# Redesigning an antibody against a RelE/ParE family toxin

The target was a type II toxin-antitoxin system RelE/ParE family toxin from Campylobacterales.

Target sequence: MTDYVLEFHPSALKELKKLDNQIQNFVIISIEIFINSYSVEYENEMVKSSKIKKLKGKWQGFFRLRLRNYRVIYEKIDNKLVIHIVRIAHRKEVY

Starting antibody Fv (VH and VL, each numbered sequentially): VH: QVQLVESGGGVVQPGRSLRLSCAASGFTDSNYYMHWVRQAPGKGLEWVALINVARGSQYYADSVKGRFTISRDNSKNTVYLQVNTLRAEDTALYYCARSGKGKRSPVLSLGYYWGQGTLVTVSS VL: QSVLTQPPSVSAAPGQMVTISCSGSSSNIGVLGVSWYQHLPGTAPKLLIYDNNKRPSGIPDRFSGSKSGTSVTLGITGLQTGDEADYYCGTYDYSLDALVFGGGTKLTVL

A model of the two together, with the target as the first chain:
Amino acid sequence: MTDYVLEFHPSALKELKKLDNQIQNFVIISIEIFINSYSVEYENEMVKSSKIKKLKGKWQGFFRLRLRNYRVIYEKIDNKLVIHIVRIAHRKEVY
Amino acid sequence: QVQLVESGGGVVQPGRSLRLSCAASGFTDSNYYMHWVRQAPGKGLEWVALINVARGSQYYADSVKGRFTISRDNSKNTVYLQVNTLRAEDTALYYCARSGKGKRSPVLSLGYYWGQGTLVTVSS
Amino acid sequence: QSVLTQPPSVSAAPGQMVTISCSGSSSNIGVLGVSWYQHLPGTAPKLLIYDNNKRPSGIPDRFSGSKSGTSVTLGITGLQTGDEADYYCGTYDYSLDALVFGGGTKLTVL
């Protein structure tokens, strides 16, 4: 019976608040579904299907979750079962 | 005892609007998901929308996105579905369904409690 | 067409056993919990099974659920005429970002 805690980095919260209300709601609900369903098997399957990408380089230890046209970068804080959201961005920000 | 009572259905012409209500009682929980699920004549169940009543977060099926709006009034323990720009294919019996305890996968147990439904008929 | 496939109908005599299948994929049943609902037309749907094999309070143990790979099965033993209903599986699909139901299975008793 393990519940993950959702936390937002201040910069991710600012990015979230800039989105249209309907998109904010979609992103929040999608993250809640992901957290409430989280297991290592679930995450691994989403990596295999490219719904999640394990990031490399200076982002090592971070993950990128794809939510339709949006990307959510998060990390897991091991011993507290915390999902820490650090970025939320549209895949085509310059567009 | 948990009870959900839908209302607000009726017969309307295409392009018109209705507001459906789901009045909830019999529990003290203030943080749960309410879903709308519909069933067209001769068809199966179709998920329509959800709202987290504590946070107000909402999400919609693609078939109704942009036309339907889910909302809530927590002082009345009531969730609403505003159904705009109605089409013939929106004809259905509309149920509200409340999530259970909310541990692992509360969204997946969307309908721990169900109402009896309210009928929307879109007819010219 | 749902991404969850159920047989359109099944039948058996009172006292017998029946199973109802629900086939999905690795983006839904393969990694997520599945619920089963009983629906007698004219009444509210009723949760029978959640999280693949758990029964809510008040559901008799002659209803059971199991999961194998990307499929789940509802088992009903000791069939009664009151079990005649439509049965739906439901879960979330992370590829569609949507809640999905199977097409339903009509159970006829006799």

All structures and binding effects here were computed, and only experiments could confirm them.

## VH Ser57 to Asn

Changing VH Ser57 to Asn left predicted binding about the same. In CDR-H2, serine had rested against target Ile29. Asparagine kept that contact, reached target Ile28 and hydrogen-bonded to target Asn25. The added contacts brought no clear benefit, so the starting design remained the running best.

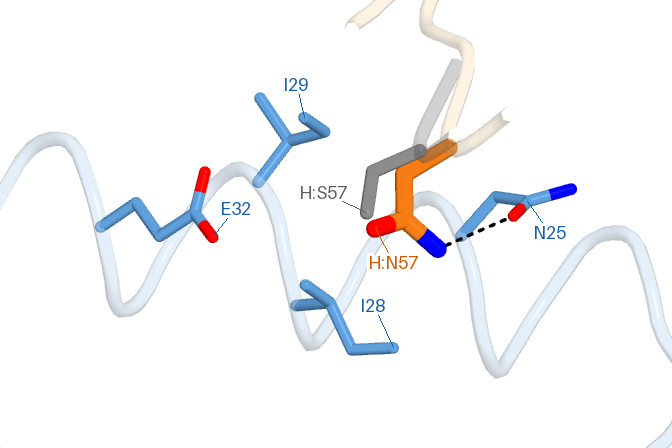
VH Ser57 (gray) to Asn (orange), with target Asn25, Ile28, Ile29 and Glu32 in blue. In every panel, a dashed line is a polar contact in that particular model; only those that persist from model to model count as bonds in the text.

## VH Leu50 to Ala and VL Ser26 to Leu

The design combining VH Leu50 to Ala with VL Ser26 to Leu was predicted to bind worse. VH Leu50 had packed against target Ile29, while VL Ser26 in CDR-L1 had hydrogen-bonded to target Glu45. The new complex could not be modelled reliably. Losing either the hydrophobic packing or the polar bond could have been responsible, and both substitutions were dropped.

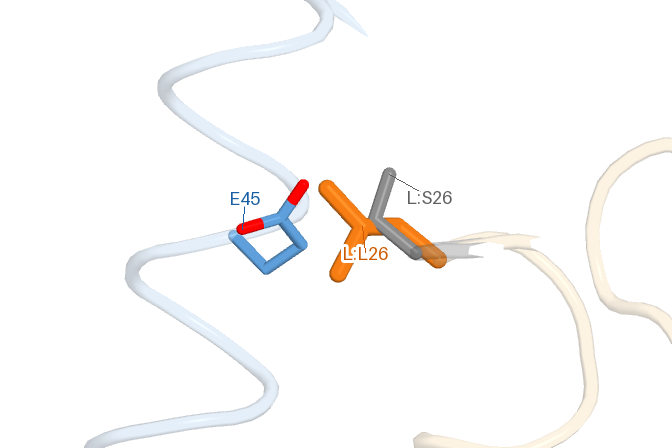
VL Ser26 to Leu beside target Glu45, overlaid on the earlier design's pose.

## VH Ser105 to Lys

With VH Ser105 to Lys, the design ranked about level with the running best. This CDR-H3 serine had only grazed target Asn36 and Ser37, and lysine merely brushed Asn36. The new charge apparently had no partner and was not kept.

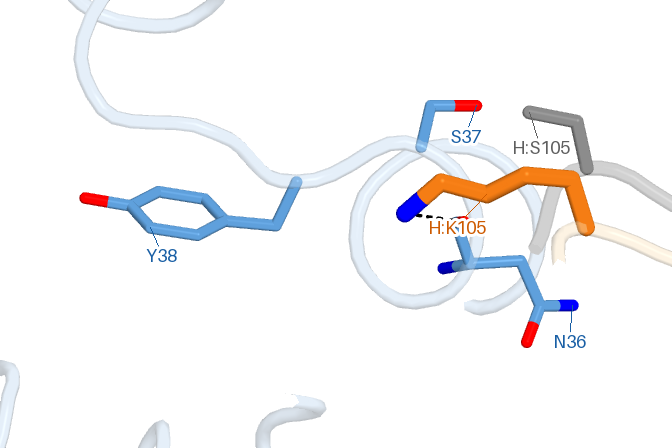
VH Ser105 to Lys near target Asn36, Ser37 and Tyr38.

## VL Tyr94 to His

The modelled interaction got stronger with VL Tyr94 to His. The CDR-L3 tyrosine had lain against target Tyr42, Glu45, Met46 and Lys51 and hydrogen-bonded to target Ser49. Histidine kept the packing with Met46 and Lys51, as well as a backbone hydrogen bond to Lys51, and now hydrogen-bonded to Tyr42.

Elsewhere, VL Val31 reached target Met46, and target Arg68 switched its salt bridge from VH Asp62 to VL Asp97. The smaller ring may have let VL settle more favorably. This design became the running best.

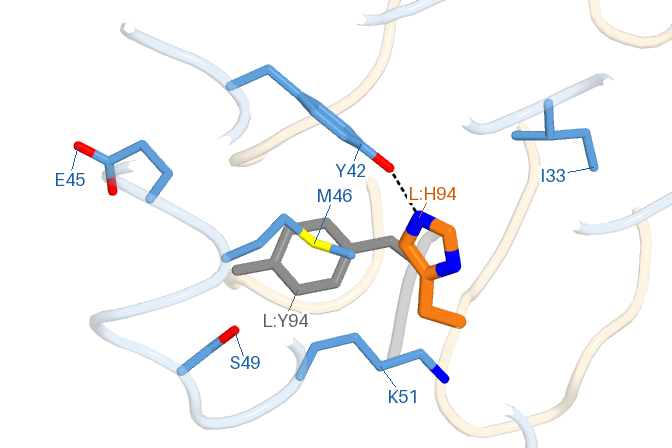
VL Tyr94 to His among target Tyr42, Glu45, Met46, Ser49 and Lys51.

## VH Gln58 to His and VL Gly30 to Tyr

Together, VH Gln58 to His and VL Gly30 to Tyr ranked lower. The glutamine had only skimmed target Asn25, as the glycine had target Glu45. Each replacement packed against the same neighbor and hydrogen-bonded to it, so the contacts did not explain the decline. Neither was carried forward.

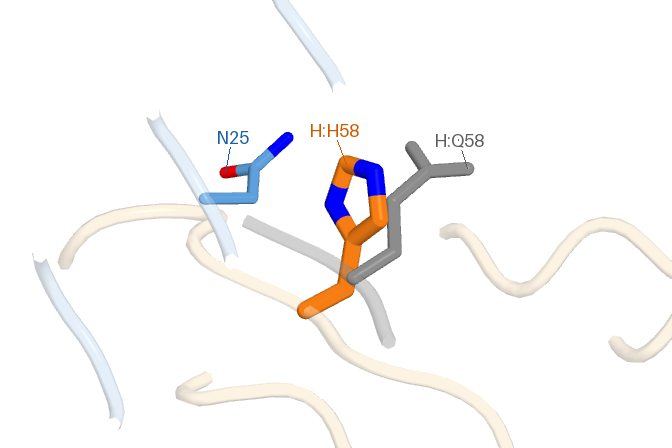
VH Gln58 to His beside target Asn25.

## VH Tyr33 to Glu

The VH Tyr33 to Glu design was predicted to bind far more weakly and was discarded. In CDR-H1, tyrosine had laid its ring against target Ile29 and hydrogen-bonded to target Glu32. No dependable pose emerged for glutamate, which probably sacrificed the packing while bringing a negative charge close to another.

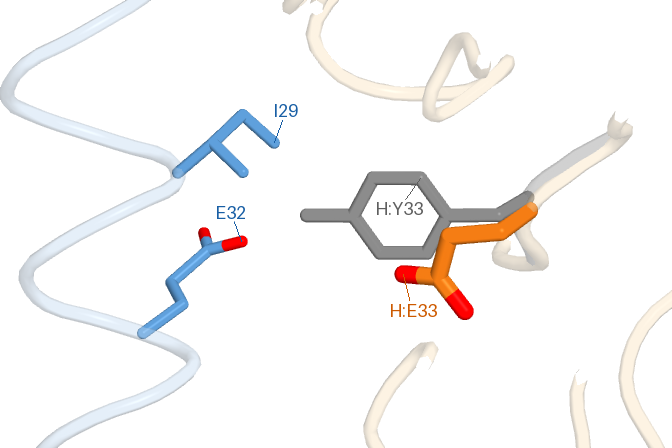
VH Tyr33 to Glu with target Ile29 and Glu32.

## VH Tyr33 to Phe

VH Tyr33 to Phe weakened the modelled interaction, though less than glutamate had. Without the hydroxyl, the ring could not hydrogen-bond to target Glu32 and made only glancing contact with target Ile29, Glu32 and Asn36. VL His94 also lost its bond to target Tyr42. Both ring and hydroxyl seemed to contribute, and tyrosine stayed.

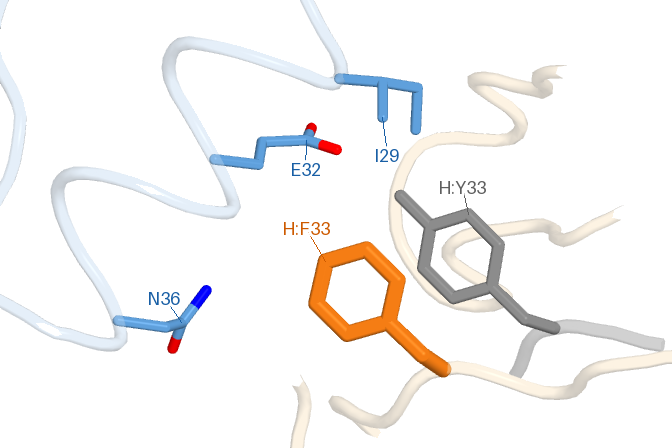
VH Tyr33 to Phe near target Ile29, Glu32 and Asn36.

## VL Tyr92 to Thr

After VL Tyr92 to Thr, the design ranked far lower and was set aside. This CDR-L3 tyrosine had packed against target Ile33, a hydrophobic helix residue. The new pose was uncertain, but threonine was probably too short to replace the ring's broad surface.

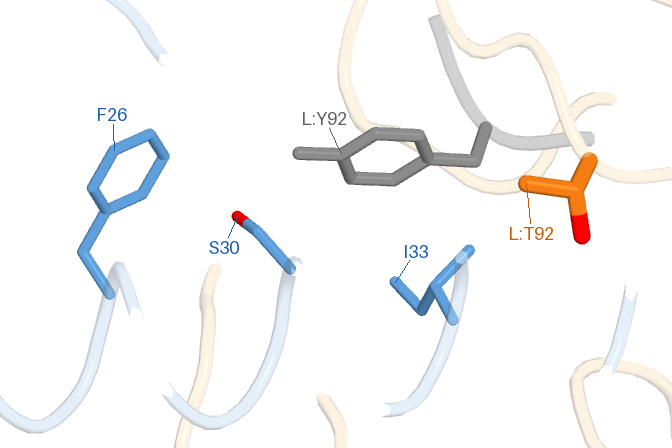
VL Tyr92 to Thr with target Phe26, Ser30 and Ile33.

## VH Tyr59 to Phe

Predicted binding hardly moved with VH Tyr59 to Phe. The CDR-H2 ring still lay against target Phe26 but lost its hydrogen bond to target Arg68, while VH Arg104 gained contacts with target Met1 and the backbone of target Tyr38. This hydroxyl appeared more dispensable than that of VH Tyr33. The running best was unchanged.

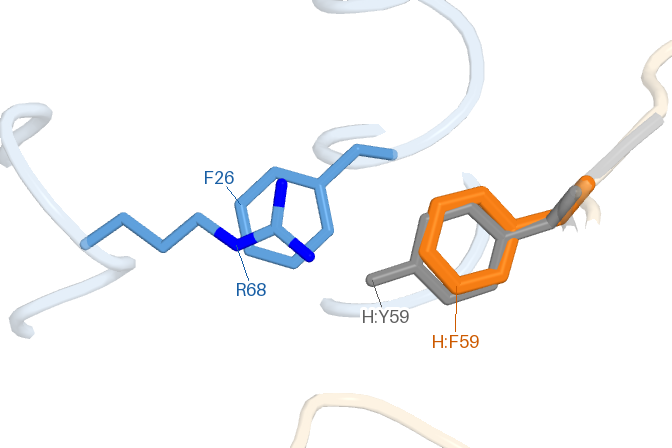
VH Tyr59 to Phe beside target Phe26 and Arg68.

## VH Ser57 to Asn and VH Val107 to Ile

Pairing VH Ser57 to Asn with VH Val107 to Ile gave a design predicted to bind better. Where serine had lightly touched target Asn25 and Ile29, asparagine hydrogen-bonded to Asn25 and packed against target Ile28. In CDR-H3, isoleucine kept valine's contact with target Ile33 and extended to Ile29.

Asparagine alone had made little difference earlier, hinting that the extra hydrophobic reach mattered. Isoleucine was never tried alone, however, so the credit belonged to the pair. Both joined VL His94 in the running best.

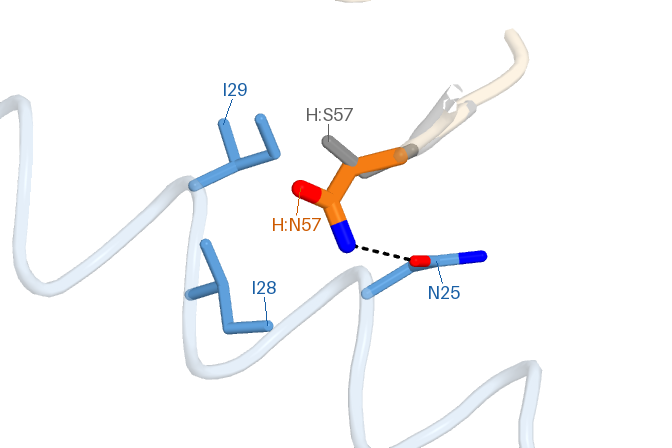
VH Ser57 to Asn with target Asn25, Ile28 and Ile29.

## VL His94 to Trp

With VL His94 to Trp, the antibody was predicted to bind far more tightly. Tryptophan gave up histidine's hydrogen bonds and its contact with target Met46. It stayed against target Lys51 and spread across target Ser30, Ile33, Phe34 and Leu67.

VH Leu108 and VL Leu32 also closed onto target Ile33, although VL Val31 lost its packing with target Tyr42. The large indole ring probably covered a mostly hydrophobic patch that neither tyrosine nor histidine had engaged as fully. This became the running best.

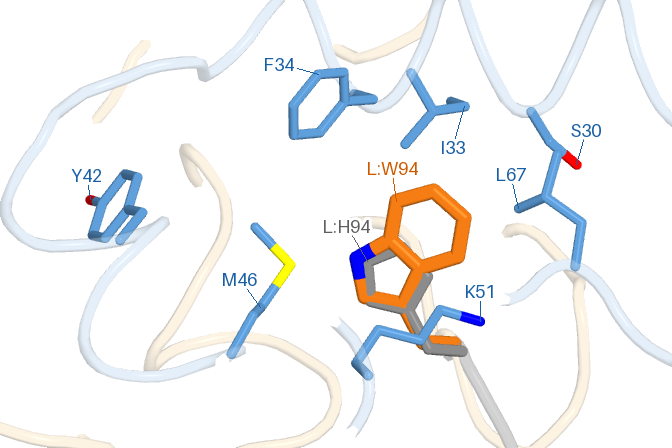
VL His94 to Trp among target Ser30, Ile33, Phe34, Tyr42, Met46, Lys51 and Leu67.

## VL Gly30 to Gln

The modelled interaction became much weaker with VL Gly30 to Gln. Glycine had sat at the fringe of target Tyr42 and Glu45, and the glutamine design could not be placed with confidence. A side chain here may have crowded the interface or distorted CDR-L1, which would also fit the earlier design containing VL Tyr30. Glycine was retained.

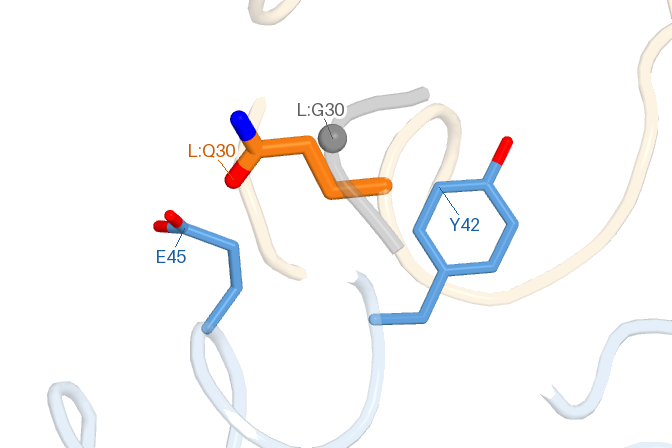
VL Gly30 to Gln near target Tyr42 and Glu45, overlaid on the earlier design's pose.

## VH Tyr33 to Gly

VH Tyr33 to Gly ranked far below the running best and was dropped. No reliable structure resulted, but glycine had no side chain to meet target Ile29 or Glu32, so both interactions were presumably lost.

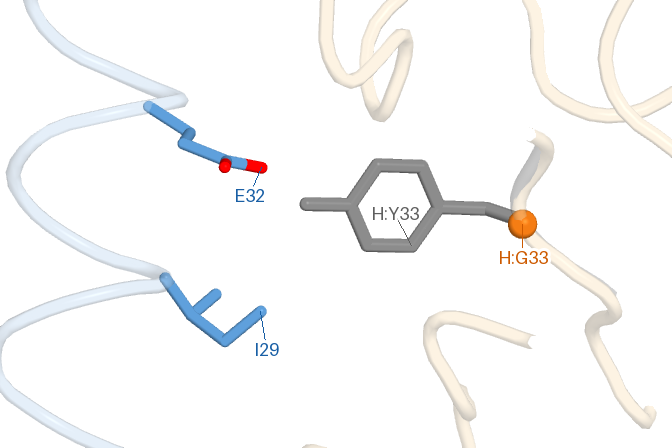
VH Tyr33 to Gly with target Ile29 and Glu32, placed on the earlier design's pose.

## VH Tyr33 to His

The design carrying VH Tyr33 to His was predicted to bind much worse, and its pose was uncertain. Although aromatic and able to hydrogen-bond, histidine was probably too short and polar to both cover target Ile29 and reach target Glu32. Tyrosine again stayed.

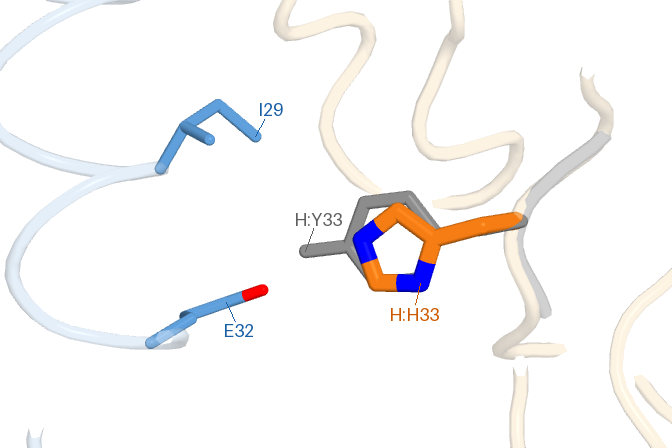
VH Tyr33 to His with target Ile29 and Glu32, superimposed on the earlier design's pose.

## VH Asn57 to Ser and VL Tyr92 to Pro

Combining VH Asn57 to Ser with VL Tyr92 to Pro greatly weakened the modelled interaction. Asparagine had engaged target Asn25 and Ile28, and tyrosine had covered target Ile33. Their replacements gave no trustworthy pose. The earlier threonine result made the lost ring the likelier cause, though the effects were not separated. Neither substitution was kept.

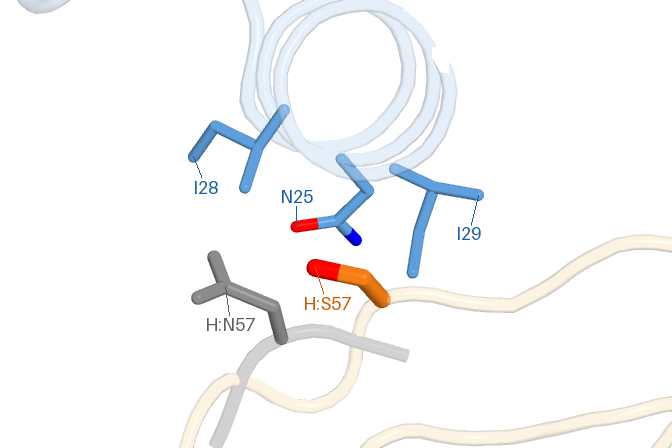
VH Asn57 to Ser near target Asn25, Ile28 and Ile29.

## VH Ser105 to Asp

VH Ser105 to Asp left the ranking essentially unchanged and was not adopted. Serine had just brushed target Asn36, and aspartate made no lasting contact. VH Leu108 and VL Leu32 lost their packing against target Ile33 without evident cost. Tolerance of either charge suggested that VH position 105 was peripheral.

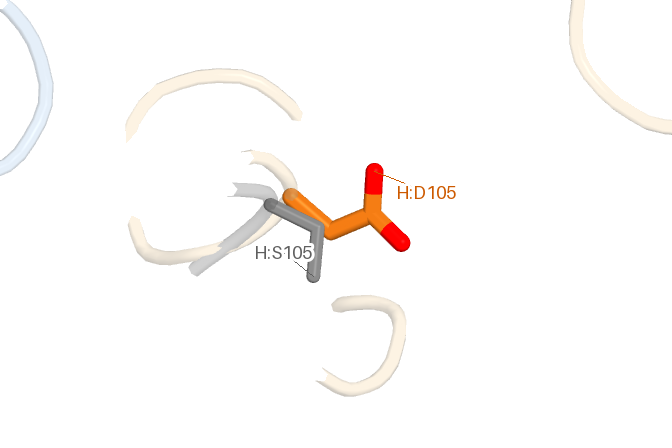
VH Ser105 to Asp, with no target residue near enough to draw.

## The final design

The best design overall carried VH Ser57 to Asn, VH Val107 to Ile and VL Tyr94 to Trp, the last by way of histidine. It was predicted to bind far better than the starting antibody, with a confidently modelled interface.

Final sequence: VH: QVQLVESGGGVVQPGRSLRLSCAASGFTDSNYYMHWVRQAPGKGLEWVALINVARGNQYYADSVKGRFTISRDNSKNTVYLQVNTLRAEDTALYYCARSGKGKRSPILSLGYYWGQGTLVTVSS VL: QSVLTQPPSVSAAPGQMVTISCSGSSSNIGVLGVSWYQHLPGTAPKLLIYDNNKRPSGIPDRFSGSKSGTSVTLGITGLQTGDEADYYCGTYDWSLDALVFGGGTKLTVL

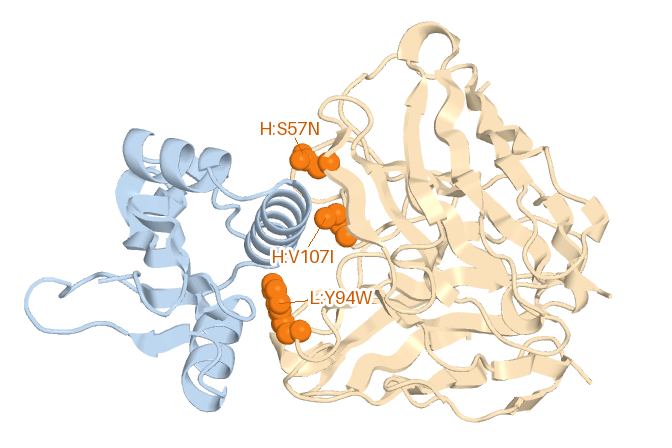
The final complex, with the target in pale blue, the antibody in pale orange and the substituted side chains as orange spheres.

## What this target wanted from a binder

The predictions favored hydrophobic coverage of the target's helical surface around Phe26, Ile29, Ile33 and Phe34. That meant tryptophan at VL 94, tyrosine at VL 92, and either tyrosine or phenylalanine at VH 59. The aliphatic VH Leu50 and Ile107 added to this packing, though neither position was tested alone.

Around that core, the models favored well-placed polar groups. VH Tyr33 bridged target Ile29 and Glu32 and outranked every replacement tried. VH Asn57 hydrogen-bonded to target Asn25, but its design only ranked higher alongside VH Ile107. Salt bridges joined VH Arg55 to target Glu32, VH Arg104 to target Asp3, and VL Asp97 to target Arg68, although their importance went untested.

The predictions argued against replacing VH Tyr33, removing the ring at VL 92 or putting a bulky side chain at VL 30, and showed no benefit from either charge at VH 105.